Engineer: The target is a DUF86 domain-containing protein from Micrococcales: MSEDRSSPSEVVEALRRALAQCQHITGVGQSRFMSEDLDGQVLRLAGERLIITVQAALDDLSMPFLDANADLPFHLVRGMRNRLAHGYDDIDPAIVWATLAGRLPDFIVEVTRRLEVQS

The starting binder is this nanobody: QVQLQESGGGLVQAGGSLRLSCAASGRNFIINLLGWYRQAPGKERELVATIGTAGMINYADSVRGRFTIARDNAKNTVYLQMNSLNPEDTAVYYCNAYALKINTTDLYSYWGQGTQVTVSS

Predicted starting complex, target first:
């Protein structure tokens, strides 16, 4: 565990990497992502891990930033991470897809925009 | 590069409506976030509204309930329907995009040239 939280610029870099990875994974198309073969299984594992990675970056955000930006749905990402971390509930692959293809990219870009403006 | 072209500005009486459009174009980018900002003479540029690919929307408090942002992902075009306009809405309105260059971590912000909206009393 790090001694200090990542700086706002380090959080932005982590979020940009995650955004690019979302694009790469979803760039294969929904049909490929949903396939029952090993390639589809690996893509879904990567996407699930990516949600966990995003939450880890968000955990480094300061309380003043979180308070000022409470209108953003931080709880949605944390809720998804918590379900993935517990592992015993089947998560609908269509929900993972919708998260990676749109919801998470939307959230990442808005957080990044606010960090760049407020820093 | 991403190019943004605004249209739909003009002169309107108080209480009237206008609809702004902004078409985004460019190869090898994903347009993640589209939005509108405005700048009145002598004032700082301020956010009006943003909309993401999956429909995440944010409005400035001063326009909530009067303005509606919408997006056509197939055309990479964003619209701002402005109703119940008052003279304090007079400003140059700028389209803004955050776009990720495909196969990179490069997220860029792009701006249009602006379109004037003037609301007379």
């Amino acid at each position: 565990m790090s001694e200090d939280r990542s700086s706002p610029s380090e959080v932005v870099e982590a979020l940009r990497r995650a955004l690019a990875q979302c694009q790469h994974i979803t760039g294969v198309g929904q049909s490929r992502f949903m396939s029952e073969d090993l390639d589809g299984q690996v893509l879904r594992l990567a996407g699930e891990r990516l949600i966990i990675t995003v939450q880890a970056a968000l955990d480094d955000l300061s309380m003043p930033f979180l308070d000022a930006n409470a209108d953003l749905p931080f709880h949605l990402v944390r809720g998804m991470r918590n379900r993935l971390a517990h592992g015993y509930d089947d998560i609908d692959p269509a929900i993972v897809w919708a998260t990676l293809a749109g919801r998470l990219p939307d959230f990442i870009v808005e957080v990044t925009r606010r960090l760049e403006v407020q820093s | 590069q991403v190019q943004l072209q605004e249209s739909g500005g003009g002169l309107v009486q108080a209480g009237g409506s206008l609809r702004l459009s902004c078409a985004a174009s460019g190869r090898n980018f994903i347009i993640n976030l589209l939005g509108w900002y405005r700048q009145a003479p002598g004032k700082e540029r301020e956010l009006v509204a943003t909309i993401g690919t999956a429909g995440m929307i944010n409005y400035a408090d001063s326009v909530r309930g009067r303005f509606t942002i919408a997006r056509d992902n197939a055309k990479n075009t964003v619209y701002l329907q402005m109703n119940s306009l008052n003279p304090e809405d007079t400003a140059v309105y700028y389209c803004n995009a955050y776009a990720l260059k495909i196969n990179t971590t490069d997220l860029y912000s792009y701006w249009g040239q602006g379109t004037q909206v003037t609301v007379s009393s």

Analyst: All structures and binding outcomes here are computed, and none is measured.

Engineer: What is your verdict on the binder changes G52K, T53N, A54R and G55N?

Analyst: Unfavourable; predicted binding falls sharply from the starting design, our parent. In the parent's CDR2 loop, T53, A54 and G55 all make backbone hydrogen bonds to target D106. The variant has no reliable pose, but replacing both glycines may crowd or reshape this turn.

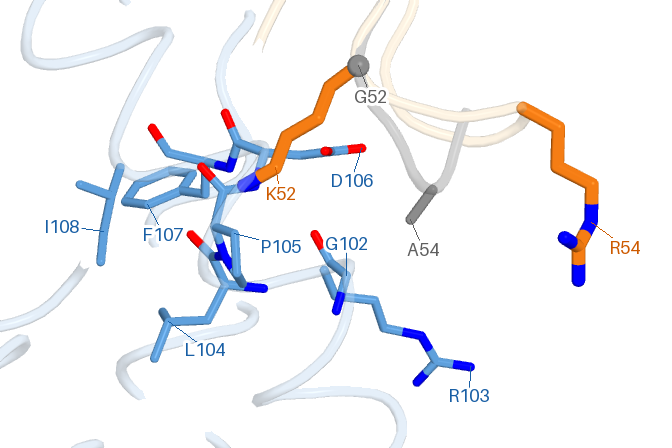
A54R and G52K overlaid on the parent's pose near target G102 and D106, with old side chains gray, new ones orange and target residues blue. Throughout, dashed lines are the polar contacts of just the one model drawn; the text counts only contacts that most of the models share.

Engineer: Do N32A, L33R, M56F and T105V weaken or strengthen the association?

Analyst: They greatly weaken it in the prediction. The parent's N32 and L33 rest on target V109, its M56 on target P73, D106, F107 and E110, and its T105 on target R17. Several patches change together, and the uncertain pose leaves the cause open.

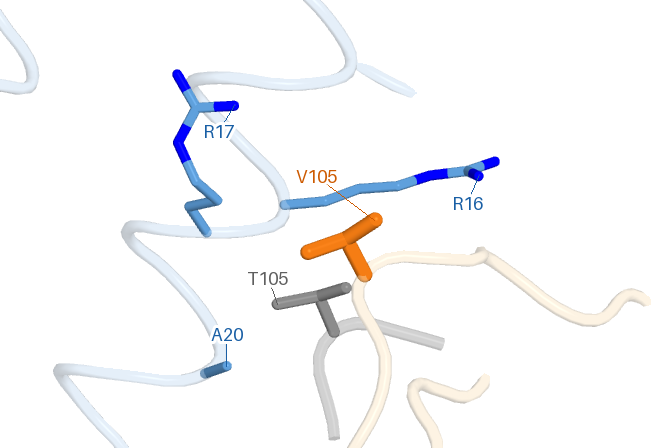
T105V overlaid on the parent's pose near target R16, R17 and A20.

Engineer: Any binding benefit from Y98H, I102M, N103D and T105R in CDR3?

Analyst: None; they are a large predicted liability. Binder Y98 lies against target V109 and R113, whereas the smaller histidine keeps only V109, which may contribute. Binder 105 moves from target R17 to A20, 103 stops brushing target H24, and 102 still has no lasting contact.

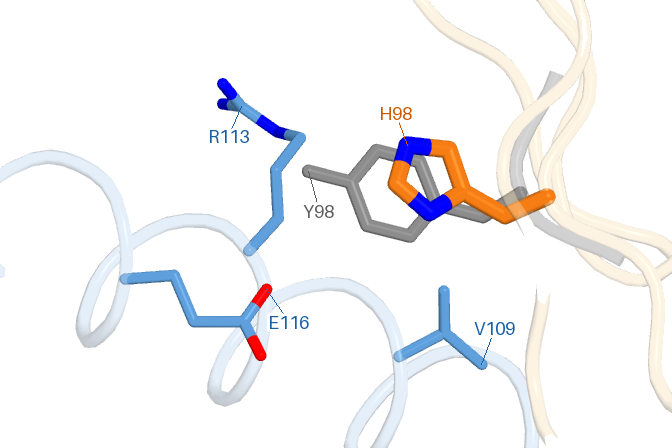
Y98H beside target V109, R113 and E116.

Engineer: After T53R and A54K, does the binder attach better?

Analyst: Yes, it is predicted to attach better, and this becomes the parent. Both positions keep their backbone bonds to target D106. Binder R53 adds a hydrogen bond to target Q23, while K54 lies against that acidic D106, plausibly suiting its positive charge. Binder N32 gains target L19 and Q23 as binder L100 loses them; binder L33 gains target R113, and binder M56 loses target P73. Neither change can be credited alone.

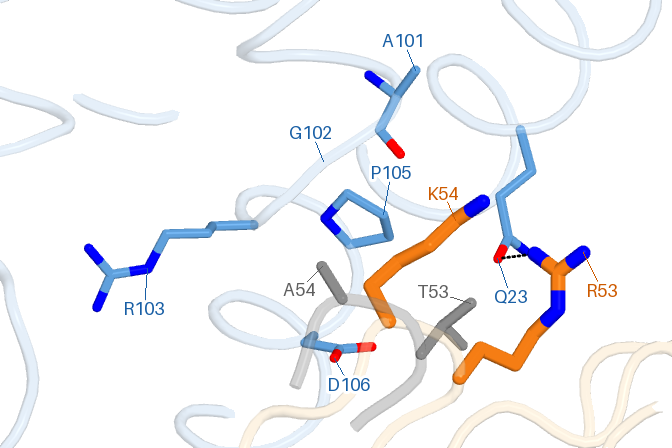
T53R and A54K beside target Q23, G102 and D106.

Engineer: Are N58K and L100Y favourable changes?

Analyst: No, the modelled result is very unfavourable, with no dependable pose. The parent's N58 hydrogen-bonds to target R114, which lysine might repel. Its L100 sits against target A20, where tyrosine may be too bulky.

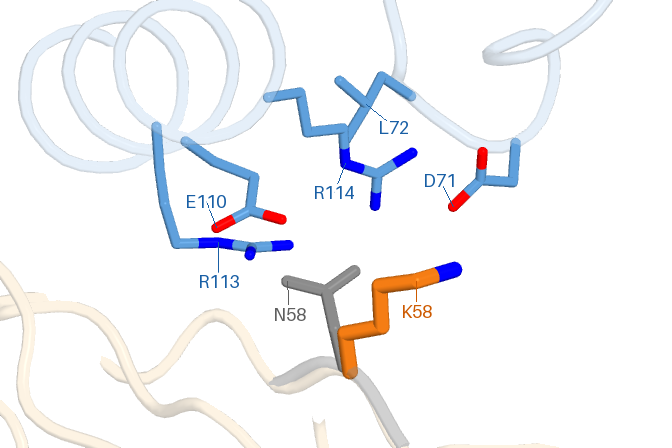
N58K overlaid on the parent's pose near target E110, R113 and R114.

Engineer: How would you judge L100E with T105P?

Analyst: Unfavourable; computed binding drops steeply, and the placement is uncertain. Both parent residues touch target A20, and binder T105 also meets target R17. Glutamate brings charge to a nonpolar contact, while proline restricts the backbone, so either could unsettle CDR3.

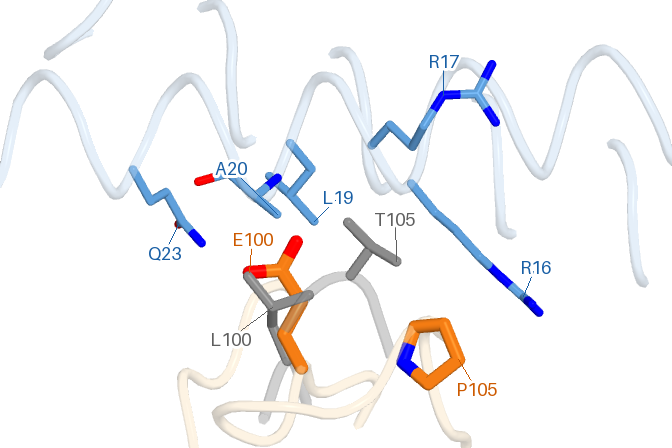
L100E and T105P overlaid on the parent's pose near target R17 and A20.

Engineer: Do K54A, M56F, T105V and S109D strengthen or weaken binding?

Analyst: They are predicted to weaken it greatly. Binder F56 adds target L72, but A54 gives up packing against target D106 while keeping its backbone bond. Binder V105 retains threonine's partners, and D109 finds none. Binder L33 and L47 both lose target R113, so the cost may be partly indirect.

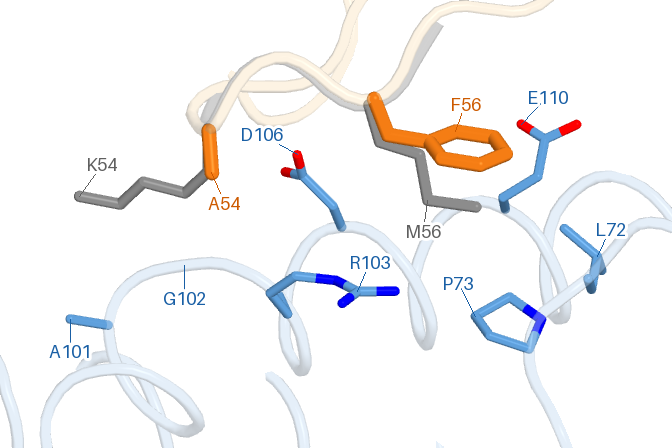
M56F and K54A beside target L72, D106 and E110.

Engineer: Any gain from L33T, Y98F, T104K and L107M?

Analyst: None; expected binding is far worse, without a trustworthy pose. Phenylalanine lacks the hydroxyl with which the parent's Y98 can hydrogen-bond to target E116. The changes also replace binder L33, against target V109 and R113, and binder L107, against target R16 and L19, so packing may suffer too.

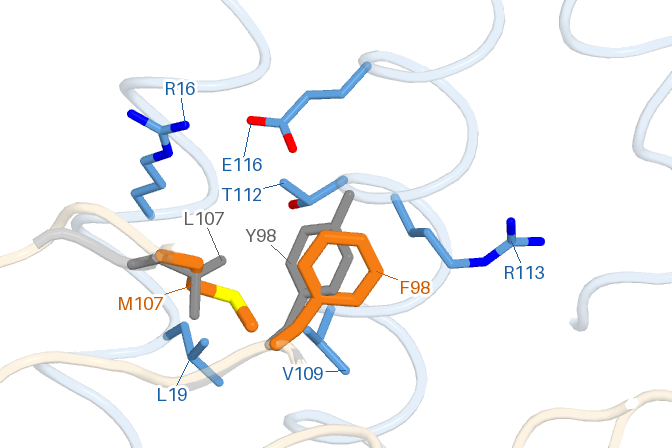
L107M and Y98F overlaid on the parent's pose near target L19, R113 and E116.

Engineer: With N28D, K54A, N103G and the binder's own D106G, is attachment better?

Analyst: Yes, predicted attachment improves, making this the parent. Binder A54 keeps its backbone bond to target D106, though it no longer packs there. The other three new residues make no lasting contact. Binder M56 gains target F107, binder L100 takes target L19 and Q23 back from N32, and binder L33 loses target R113. The glycines may let CDR3 settle differently, but no change is isolated.

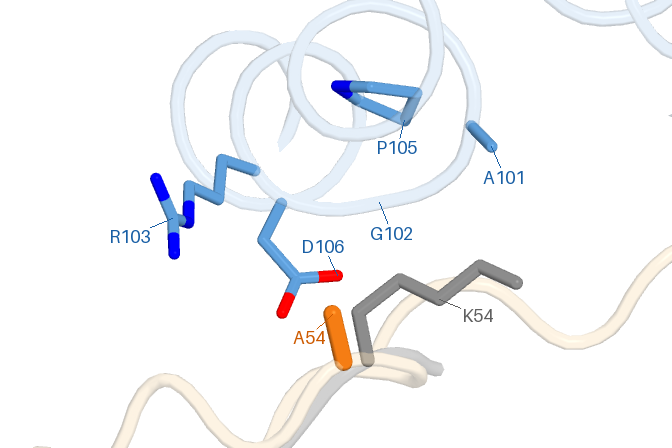
K54A beside target G102 and D106.

Engineer: Is L33R with T105V favourable?

Analyst: No, it is strongly unfavourable in the prediction. Binder R33 keeps target V109 and adds a salt bridge to target E110. However, binder 105 loses the parent's backbone hydrogen bond to target R16, and binder L107 loses V109. Partly burying arginine beside that valine may cost more than the bridge returns.

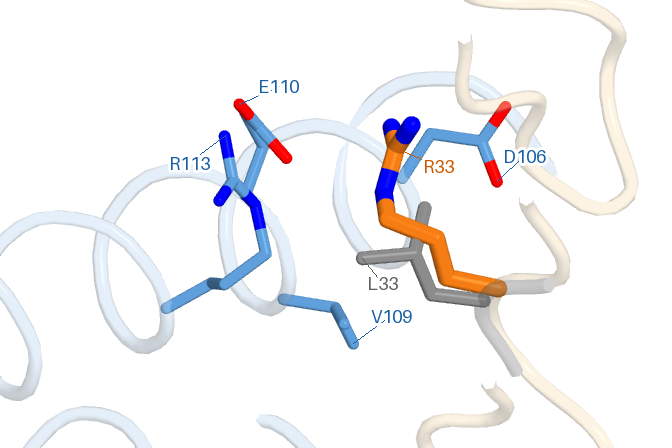
L33R beside target V109 and E110.

Engineer: What verdict do R53Q and L107Q get?

Analyst: Unfavourable; predicted binding goes down, though less than in the earlier losses. Binder Q53 preserves the backbone bond to target D106. Binder L107 covers target R16, L19, V109 and T112, whereas polar glutamine only grazes the first two, suggesting lost hydrophobic packing. Binder Y37 and Y98 also lose their hydrogen bonds to target R113 and E116.

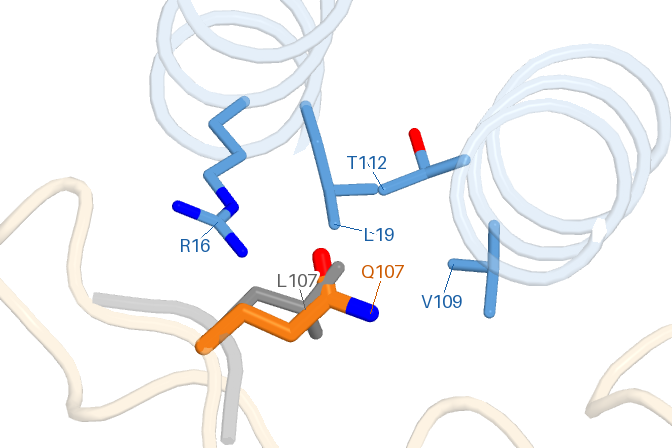
L107Q beside target R16, L19, V109 and T112.

Engineer: Do G55R and M56N weaken or strengthen the association?

Analyst: They weaken the modelled association severely, and the pose shifts. Both positions lose steady contact, including their backbone bonds to target D106 and methionine's packing around target P73 and F107. Arginine may not fit the glycine turn, and asparagine lacks methionine's nonpolar reach.

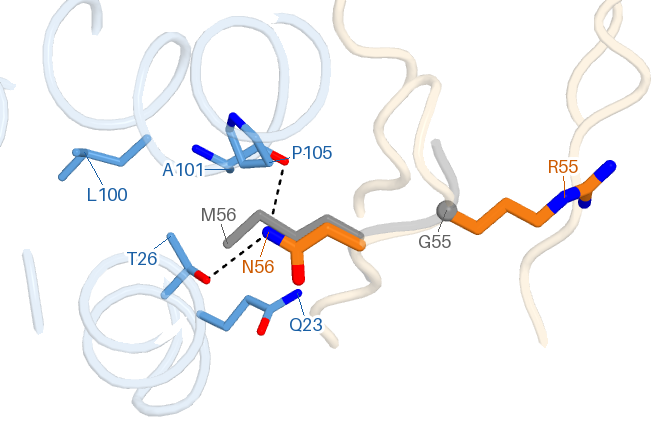
G55R and M56N near target Q23, T26 and P105, with the parent overlaid on the new pose.

Engineer: Any benefit from N32V, A54N, L100I and T104N?

Analyst: None; they carry a heavy predicted penalty. The parent's N32 touches target V109, its A54 target G102, and its L100 target L19 and Q23. Valine and isoleucine branch near the backbone and might fit poorly, but the pose is too uncertain to tell.

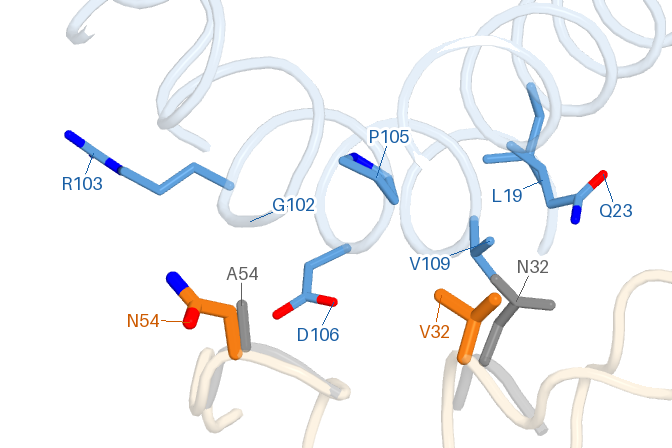
N32V and A54N beside target G102, D106 and V109.

Engineer: Does the binder attach better after N32Q, G52H, Y98I and T105L?

Analyst: No, it is expected to attach far less well, and no convincing pose emerges. Histidine adds bulk where binder G52 just brushes target D106. Isoleucine removes the ring lying on target V109 and R113, along with the hydroxyl for target E116. Either could contribute.

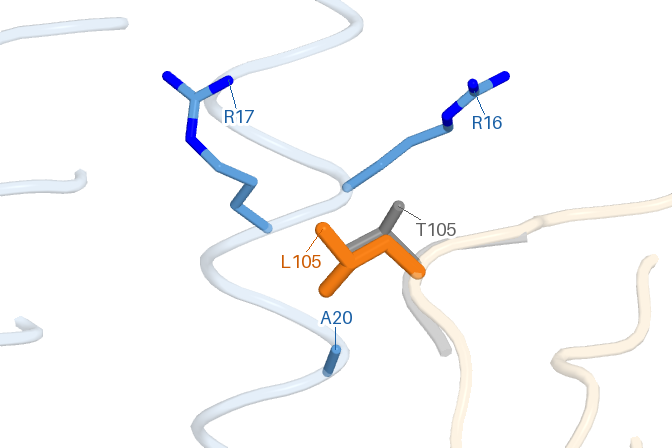
T105L overlaid on the parent's pose near target R16, R17 and A20.

Engineer: Are L33K, Y98V, L100Y and T104W favourable?

Analyst: No, computed binding is much poorer, with the placement unresolved. Binder L33 and Y98 both cover target V109, a job that charged lysine and short valine may do badly. The two new aromatic rings could also crowd the target helix around A20.

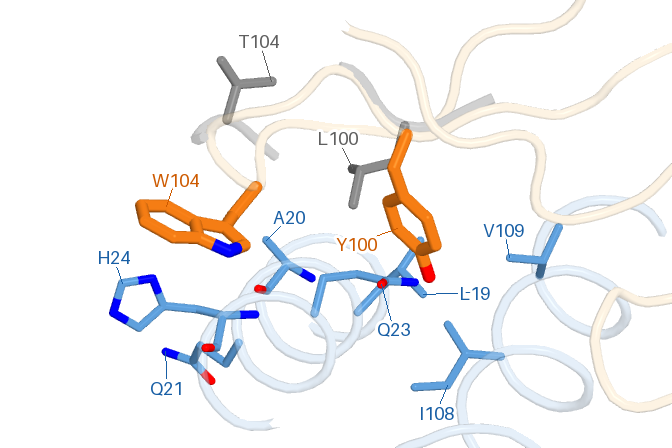
T104W and L100Y overlaid on the parent's pose near target L19, A20 and Q23.

Engineer: What is the verdict on M56K with L100I?

Analyst: Unfavourable; predicted binding falls a long way. Binder K56 only skims target L72 and D106, losing methionine's packing and backbone bond. Despite the acidic residues nearby, this site seems to prefer an uncharged chain. Binder I100 also trades target Q23 for A20, so blame may be shared.

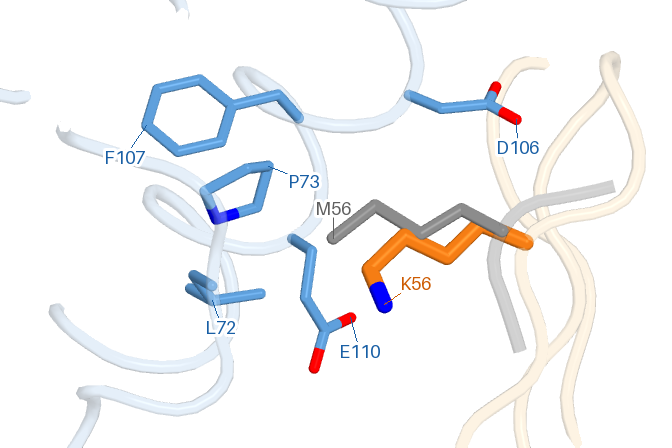
M56K beside target P73, D106, F107 and E110.

Engineer: Do A54S, M56F, T105P and S109D strengthen or weaken the association?

Analyst: They greatly weaken it in the prediction. Binder S54 gains a hydrogen bond to the backbone of target G102, and binder D109 and N96 gain a salt bridge and a hydrogen bond, respectively, with target R113. Yet binder Y37 loses R113, and binder P105 loses the backbone bond to target R16. Binder F56 exchanges target P73 and F107 for L72, while binder L107 loses target V109 and T112. The new bonds apparently cannot compensate.

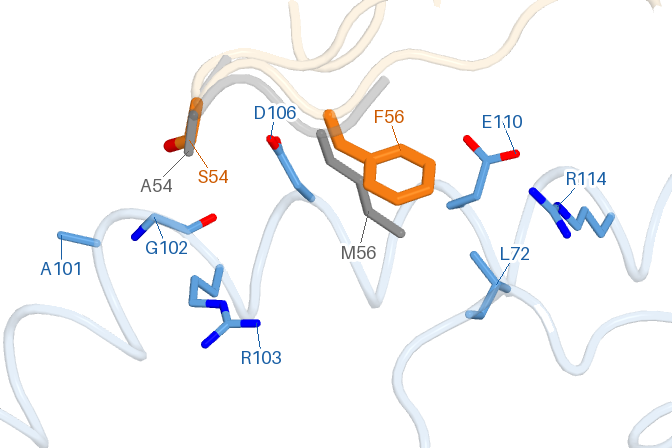
M56F and A54S beside target L72, G102 and D106.

Engineer: Any binding benefit from N32D, L33R, Y98L and T105S?

Analyst: None; this is a major predicted liability, with no reliable pose. The parent's N32, L33 and Y98 all meet target V109. Putting two charges there while removing the aromatic ring plausibly spoils that nonpolar contact.

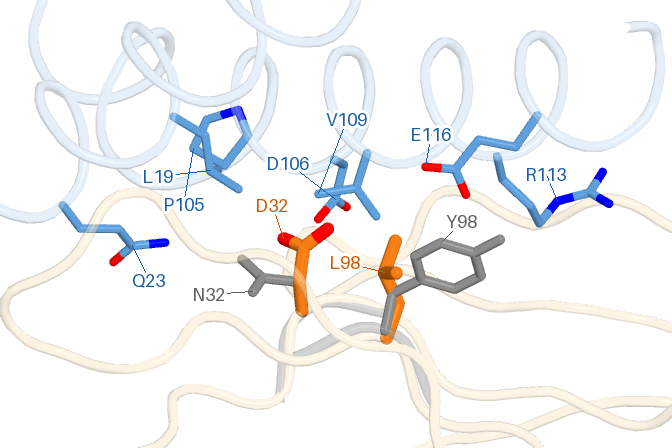
Y98L and N32D overlaid on the parent's pose near target V109, R113 and E116.

Engineer: Which design is best overall?

Analyst: The current parent, carrying N28D, T53R, N103G and D106G, with position 54 back to alanine. Its predicted binding is far better than the starting design's, and its interface is modelled with confidence.

Its sequence is: QVQLQESGGGLVQAGGSLRLSCAASGRDFIINLLGWYRQAPGKERELVATIGRAGMINYADSVRGRFTIARDNAKNTVYLQMNSLNPEDTAVYYCNAYALKIGTTGLYSYWGQGTQVTVSS

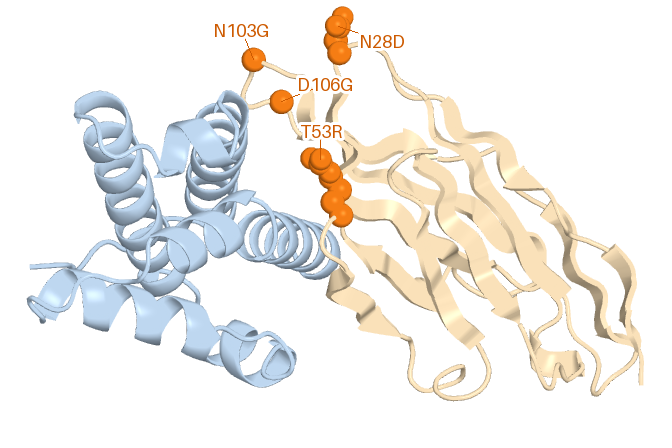
The final complex, with the target pale blue, the binder pale orange and side chains that differ from the start as orange spheres.

Engineer: What does this target want from a binder?

Analyst: The predictions favour a CDR2 turn whose backbone, from 53 to 56, hydrogen-bonds to target D106. The best designs have glycines at 52 and 55, arginine at 53, and alanine or lysine at 54. Flexible, nonpolar binder M56 reaches target P73, F107 and E110.

They also favour binder N32, L33 and aromatic Y98 over target V109, and binder leucines 100 and 107 around target L19. Binder Y37, N58, Y98 and T105 supply hydrogen bonds to target R113, R114, E116 and R16, respectively. Glycines at binder 103 and 106 accompany a gain without contacting the target.

The predictions discourage bulk at the CDR2 glycines, charge at binder 33, 56 or 100, and trading established packing for a salt bridge. Every variant replacing binder M56, Y98, L100 or T105 fares much worse, but the changes always come in groups, so each single-position preference remains an inference.